Target: ester cyclase from Nitrospirota, possibly a single domain of the protein: MSRVDENLEVVRRADRAWNGRDWVSFEALHAQDVFVRFTVPGGATGRVALIEEAETFLDAFPDHQIDFPYLKLFGEGDLVCSVTRSRGTHTGPWKRSDGRVFRPTGKRMEVEMTTVARVLNGEIVERIFYYDTLGMMTQLGLVKIPGGEARAA

Starting minibinder: SSEEEEFVKFVHDAFFSKDFMEMNFTPEQIEKFRKNPKAFLEYLKNTPGGGQTLYDQARRRFREYKQ

The two are predicted to dock like this:
């Protein structure tokens, strides 16, 4: 198995661990000093912060799942690009890092995500998530954009 | 410009929902931004990461809306 193929598998295993709530595997697949950036809600520096952010998100969206198979999965050098959809329903309280807690909206969200991960020595050291944050917020009823289906046109 | 004034209004109308504003701001900030929609737009534009991302996405949606 090539190093690129091994790096693809690291990312695949991390996303499967997320779907299975397998925190032992999920944590082991990330470097101790991992940097993860989500769009608007921020990100995490370090394994501890990553797990805390994951728990906070899944408290708010307990049914969240990443779709398999990926729409795209490929790599070059240390980098892995993945494209897939994810979905969840905002049924739990959403605690923010500043201590504010938001009531569940009951609304469903579904977004296509592109991520670029850097993998070194079998661990994700960096991962940046790209998705339509404004569209997600509109689906959740947090933001109201005139003509709300502009992307569909 | 008048187009810029339209964008300020577009952003204000889109983001001034009870749930979004209370999710992100204190009551004092909400009142400040309600009285001054331009200040809210500048806040998004100048807030690294999340604010700037929303600003850029709002710009794209505004251009599509104007079509």
């Amino acid at each position: 198995m090539s190093r690129v193929d091994e790096n693809l598998e690291v990312v695949r295993r991390a996303d499967r661990a997320w779907n299975g709530r397998d925190w032992v595997s999920f944590e082991a697949l990330h470097a101790q000093d991992v940097f993860v950036r989500f769009t608007v809600p921020g990100g995490a520096t370090g394994r501890v912060a990553l797990i805390e952010e994951a728990e906070t998100f899944l408290d708010a969206f307990p049914d969240h799942q990443i779709d398999f198979p990926y729409l795209k999965l490929f790599g070059e050098g240390d980098l892995v690009c993945s494209v897939t959809r994810s979905r969840g329903t905002h049924t739990g309280p959403w605690k923010r890092s500043d201590g504010r807690v938001f009531r569940p909206t009951g609304k469903r969200m579904e977004v296509e995500m592109t991520t670029v991960a850097r993998v070194l020595n079998g661990e994700i050291v960096e991962r940046i998530f790209y998705y339509d944050t404004l569209g997600m917020m509109t689906q959740l009823g947090l933001v109201k954009i005139p003509g709300g289906e502009a992307r569909a046109a | 410009s008048s187009e810029e004034e339209e964008f300020v209004k577009f952003v204000h109308d889109a983001f001034f929902s009870k749930d979004f504003m209370e999710m992100n701001f204190t009551p004092e900030q909400i009142e400040k931004f309600r009285k001054n929609p331009k200040a809210f737009l500048e806040y998004l534009k100048n807030t690294p990461g999340g604010g700037q991302t929303l600003y850029d996405q709002a710009r794209r949606r505004f251009r599509e809306y104007k079509q």

All structures and outcomes described here are computed predictions, and none has been checked by experiment.

## Step 1: A14V

What does A14V, in the binder's first helix, do to the starting design?

Result: It ranks worse and is dropped. The backbone of A14 hydrogen-bonds to that of target K144, but with valine the model cannot place the binder reliably. That leaves no new contacts to explain the decline.

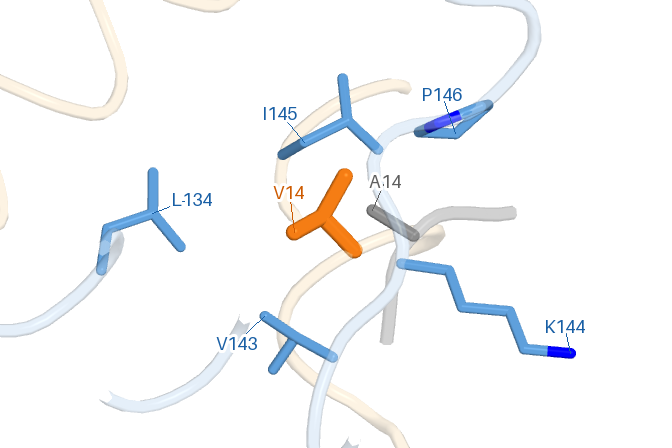
A14V near target V143, K144, I145 and P146, with the old side chain in gray, the new one in orange and target residues in blue. Here and below, any dashes link polar atoms that lie close in one sampled model; the text goes by what most predictions agree on, which may be fewer bonds.

## Step 2: K18G

How does the starting design respond to K18G, in the loop after helix 1?

Result: It ranks far better and becomes the best design so far. K18 has no stable contact, and glycine only grazes target G141 and L142. The gains lie next door: binder S17 moves its hydrogen bond from the backbone of target L142 to that of K144 and rests against K144, while binder D19 gains contact with target F102. Glycine's flexibility may let the loop settle more closely against the target.

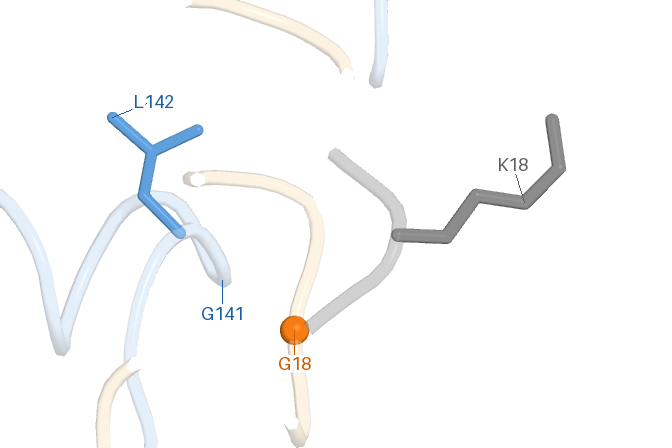
K18G beside target G141 and L142, with the old binder overlaid on the new pose.

## Step 3: G51L

What happens with G51L, in binder helix 5?

Result: The variant ranks below the best design so far and is set aside. Leucine packs against target V40, which glycine only brushes. However, binder D19 loses its backbone hydrogen bond to target G141 and its packing against L142. Added bulk here may disturb the fit elsewhere.

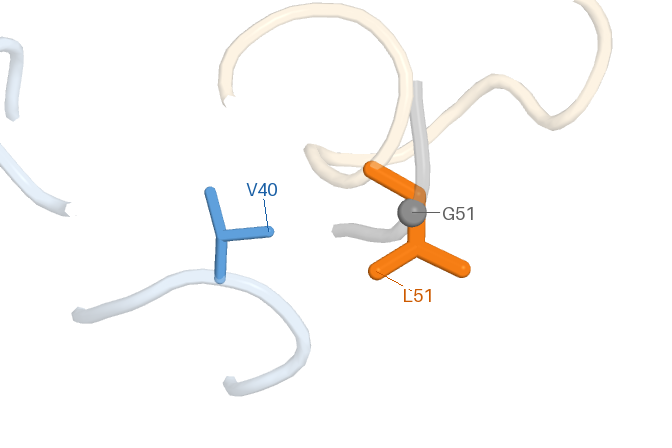
G51L next to target V40.

## Step 4: F15R/R61M

How does F15R/R61M, changing binder helices 1 and 5, compare?

Result: It is predicted to bind far worse and is discarded. F15 normally lies against target L134 and V143, and R61 forms a salt bridge with target D132. The variant has no dependable pose. Putting a charge into a hydrophobic patch and removing a charge pair could both hurt, but this step cannot separate them.

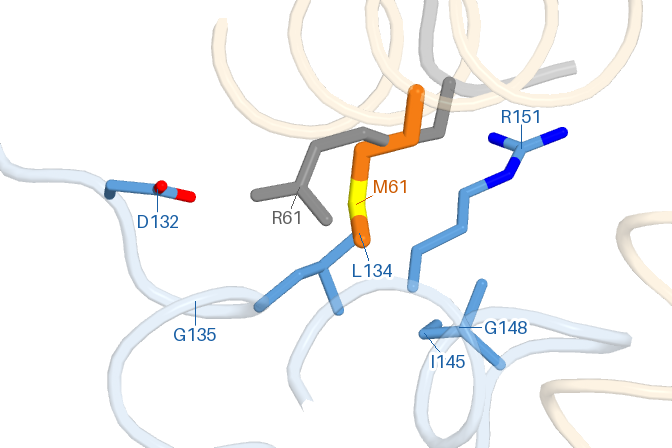
R61M with nearby target residues including D132, L134 and I145.

## Step 5: A14T/R61I

What comes of A14T/R61I, which puts β-branched residues in binder helices 1 and 5?

Result: The pair is inferior by the score and is not kept. T14 retains the backbone hydrogen bond to target K144 and adds packing against V143 and I145. I61 also reaches target I145 but cannot form the salt bridge with D132, and binder Y65 loses target P146. These losses may outweigh the new packing, though neither substitution is isolated.

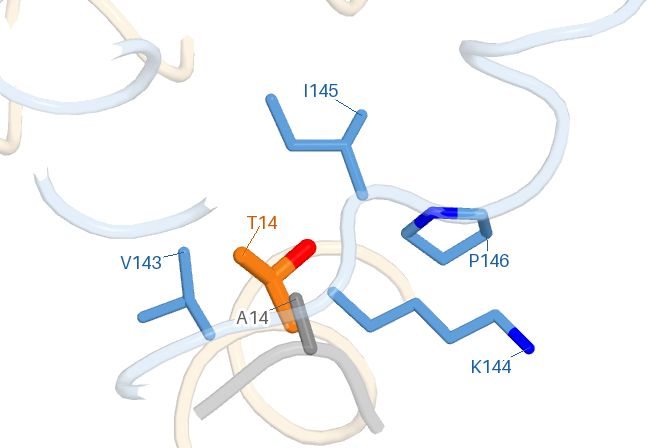
A14T beside target V143, K144, I145 and P146.

## Step 6: F15L

What is the effect of F15L, a smaller hydrophobic side chain in binder helix 1?

Result: The design ranks far lower, so F15 stays. With the ring gone from target L134 and V143, no reliable pose emerges. Hydrophobicity alone seems insufficient, and the patch probably needs phenylalanine's size and flat shape.

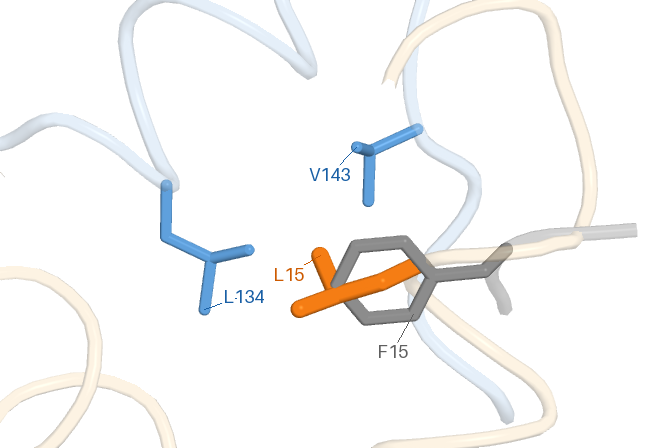
F15L by target L134 and V143.

## Step 7: F20Y/F25M

How does F20Y/F25M, in binder helix 2 and the following loop, fare?

Result: It ranks about the same, and the best design so far is retained. Like F20, Y20 sits against target M137, L142 and V143 and shares a backbone hydrogen bond with L142. M25 keeps the backbone hydrogen bond to target R100. The tie makes sense, since one substitution preserves the ring and the other position interacts through its backbone.

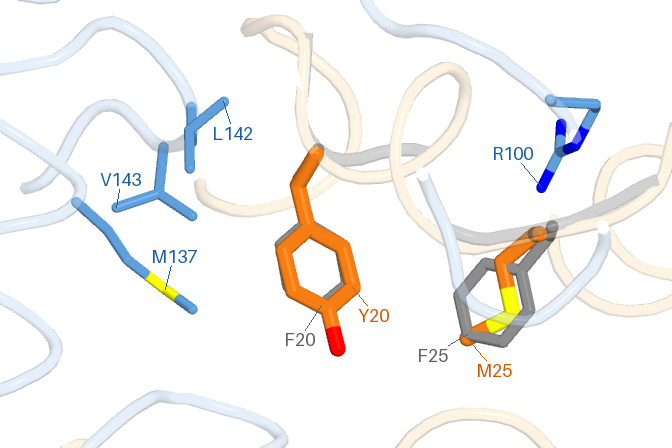
F20Y/F25M with target R100, M137, L142 and V143.

## Step 8: F15Y/A58R

What follows from F15Y/A58R, in binder helices 1 and 5?

Result: Predicted binding is far worse, and both substitutions are dropped. In the best design so far, F15 packs against target L134 and V143, and A58 lightly touches L134. The variant's placement is uncertain. A hydroxyl or a long, charged side chain may fit poorly at this nonpolar patch, and either could be responsible.

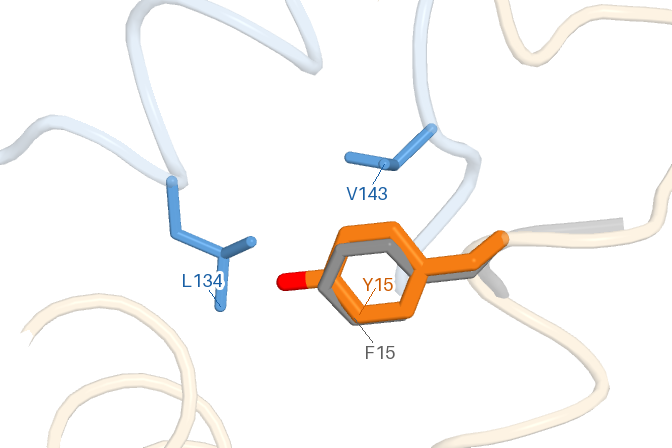
F15Y near target L134 and V143, with the variant overlaid on the earlier design's pose.

## Step 9: D19F

What does D19F, in binder helix 2, change?

Result: It ranks worse and is left behind. Phenylalanine keeps aspartate's contact with target F102 and the backbone hydrogen bonds to G141 and L142, but loses the salt bridge with R103 and the packing against L142. Binder S17 also loses its hydrogen bond to target K144. A negative charge appears more useful here than extra hydrophobic surface.

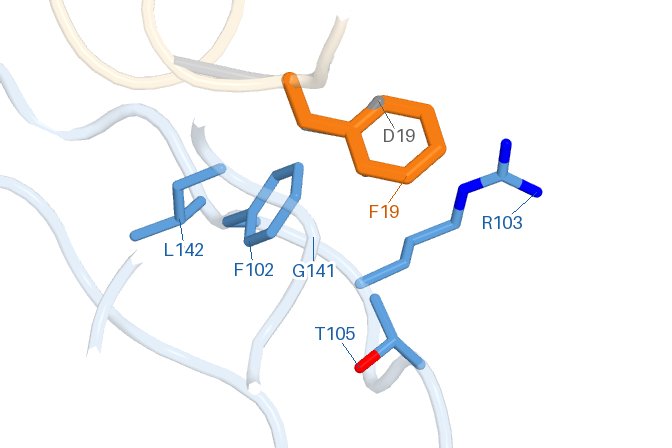
D19F among target F102, R103, G141 and L142.

## Step 10: F10A/Q57N

How does the binder respond when F10A/Q57N shortens side chains in helices 1 and 5?

Result: It ranks far lower, and neither substitution is carried forward. F10 normally covers target I145 and P146. Q57 hydrogen-bonds to the backbone of target Y131, T133 and L134 and lies against D132, T133 and L134. The variant yields no trustworthy pose. Alanine lacks the ring and asparagine may not reach that backbone, but their separate costs are unknown.

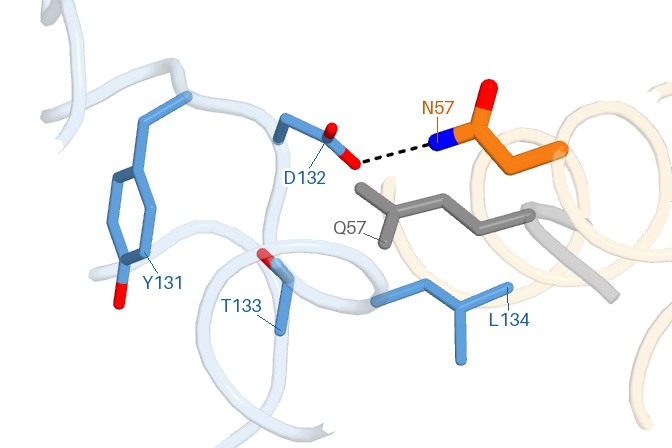
Q57N beside target Y131, D132, T133 and L134.

## Step 11: E64Y

What about E64Y, near the end of binder helix 5?

Result: The ranking is essentially unchanged, and E64 stays. Its salt bridge with target R151 gives way to a glancing contact from tyrosine, suggesting that this charge pair contributes little.

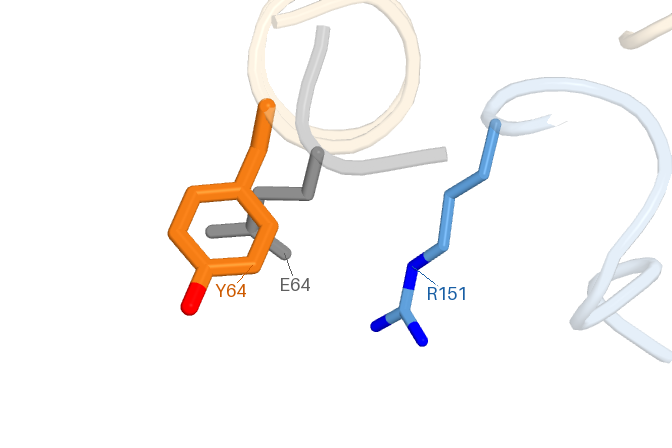
E64Y next to target R151.

## Step 12: F15L/G18A

What does F15L/G18A do in binder helix 1 and the adjoining loop?

Result: The variant is far inferior by the score and is rejected. L15 touches target L134 but no longer V143, and A18 loses glycine's light contact with G141 and L142. The pose shifts: binder E22, F25 and T53 gain contacts with target F102, V40 and Y131, respectively. Meanwhile, binder F10 leaves target P146, and A14 and S17 lose their hydrogen bonds to K144. F15L alone already ranks far worse, so the effect of G18A is unclear.

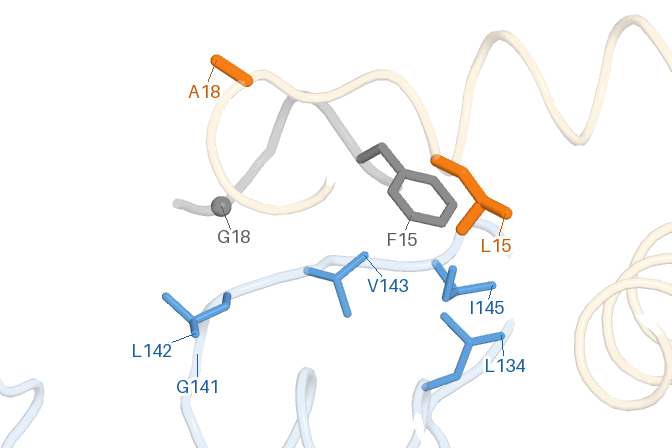
F15L/G18A with target L134, G141, L142, V143 and I145.

## Step 13: Q57H

How does Q57H, in binder helix 5, compare?

Result: It is predicted to bind worse, so glutamine remains. Histidine still lies against target T133 and L134, but loses the D132 contact and the hydrogen bonds to the backbone of Y131, T133 and L134. Binder F15 also loses target L134, and binder M23 its backbone hydrogen bond to target R96. Glutamine's flexible amide probably meets the target backbone in a way the rigid ring cannot.

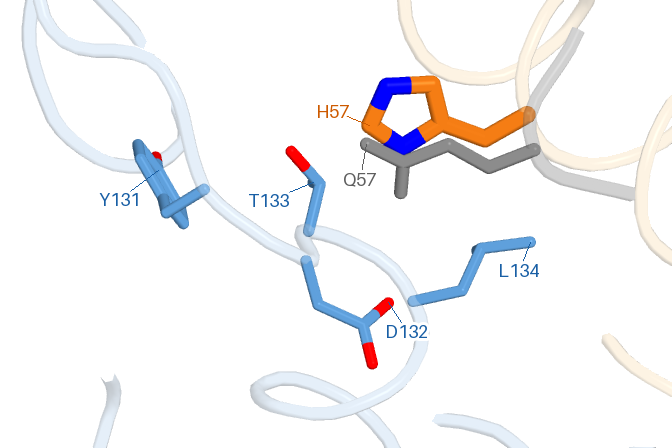
Q57H beside target Y131, D132, T133 and L134.

## Step 14: D19I/E64D

What happens with D19I/E64D, in binder helices 2 and 5?

Result: The pair ranks lower and is not adopted. I19 keeps the backbone hydrogen bonds and the packing against target L142, but loses F102 and the salt bridge with R103. The shorter D64 no longer pairs with target R151, and binder M23 stops packing against target R96. Since D19F hurts and E64Y is neutral, position 19 is the likelier cause, although this step does not isolate it.

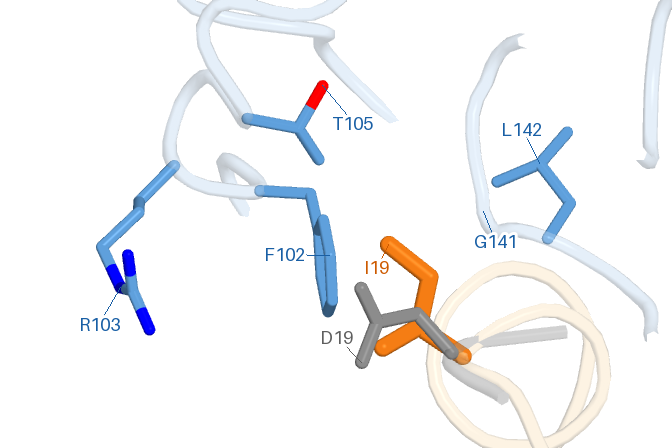
D19I among target F102, R103, G141 and L142.

## Step 15: E22D/L54G

What is the outcome of E22D/L54G, also in binder helices 2 and 5?

Result: It ranks far worse and is discarded, with no reliable pose to inspect. E22 normally hydrogen-bonds to target R100 through its backbone, which aspartate could also do. L54 nestles against target V40, T133, L134 and M137. Glycine removes that side chain and tends to destabilize helices, so L54G is the more plausible cause, though it is not tried alone.

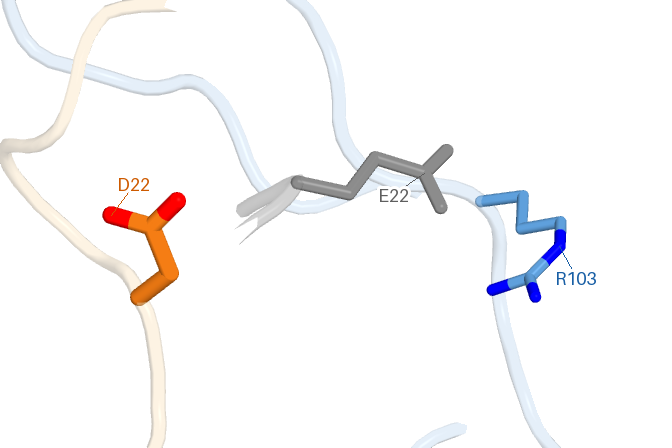
E22D near target R103, with the variant overlaid on the earlier design's pose.

## Step 16: A14V/F20Y

How does A14V/F20Y, in binder helices 1 and 2, fare?

Result: It ranks better, and both substitutions are kept. V14 trades the backbone hydrogen bond to target K144 for packing against V143, I145 and P146. Y20 keeps its packing against target M137 and L142 and its backbone hydrogen bond to L142, but loses V143. Binder M23 loses its backbone hydrogen bond to target R96.

Valine's added hydrophobic contact may explain the gain. Yet A14V alone ranks worse in the starting design, so any benefit seems to depend on G18, Y20 or both.

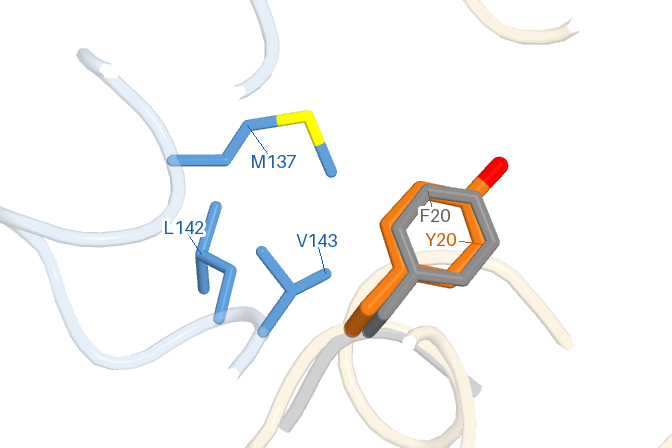
F20Y against target M137, L142 and V143.

## What this target wants from a binder

The best design overall carries A14V/K18G/F20Y, ranks far better than the start and has a confidently predicted interface: SSEEEEFVKFVHDVFFSGDYMEMNFTPEQIEKFRKNPKAFLEYLKNTPGGGQTLYDQARRRFREYKQ

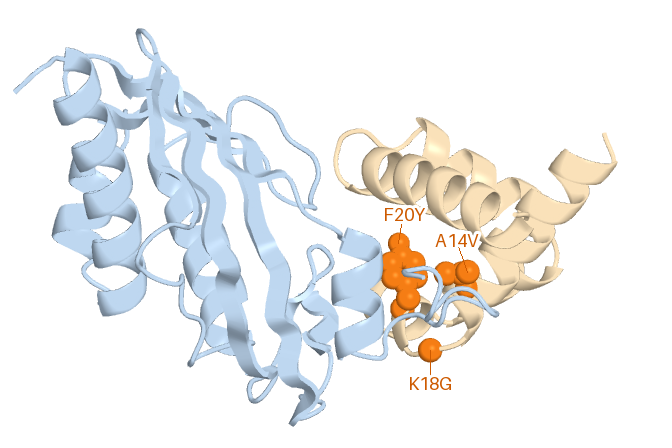
The final complex, with the target in pale blue, the binder in pale orange and side chains that differ from the start as orange spheres.

The predictions favor close hydrophobic packing around target L134, M137 and the loop from L142 to P146. Phenylalanine is preferred at binder position 15, against target L134 and V143, and every variant replacing it ranks far worse. Binder position 20 accepts phenylalanine or tyrosine, and valine suits position 14 alongside G18 and Y20. Binder F10, L54 and Y65 extend this nonpolar surface, and M23 packs against target W94, R96, F102 and L142, though none is changed on its own.

Glycine at binder position 18 gives the largest predicted gain, apparently by helping its neighbors engage the target. Among polar contacts, the predictions favor binder Q57 for the backbone of target Y131, T133 and L134, and binder D19 opposite target R103. Binder R61 opposite target D132 also looks worth keeping, on evidence from paired substitutions only. Binder positions 25 and 64 appear more tolerant.

The predictions argue against replacing F15, swapping D19 or Q57 for side chains that cannot make their polar contacts, and adding leucine's bulk at position 51. Shrinking F10 or L54 also looks risky. A new contact is no assurance of a better ranking if established contacts are lost elsewhere.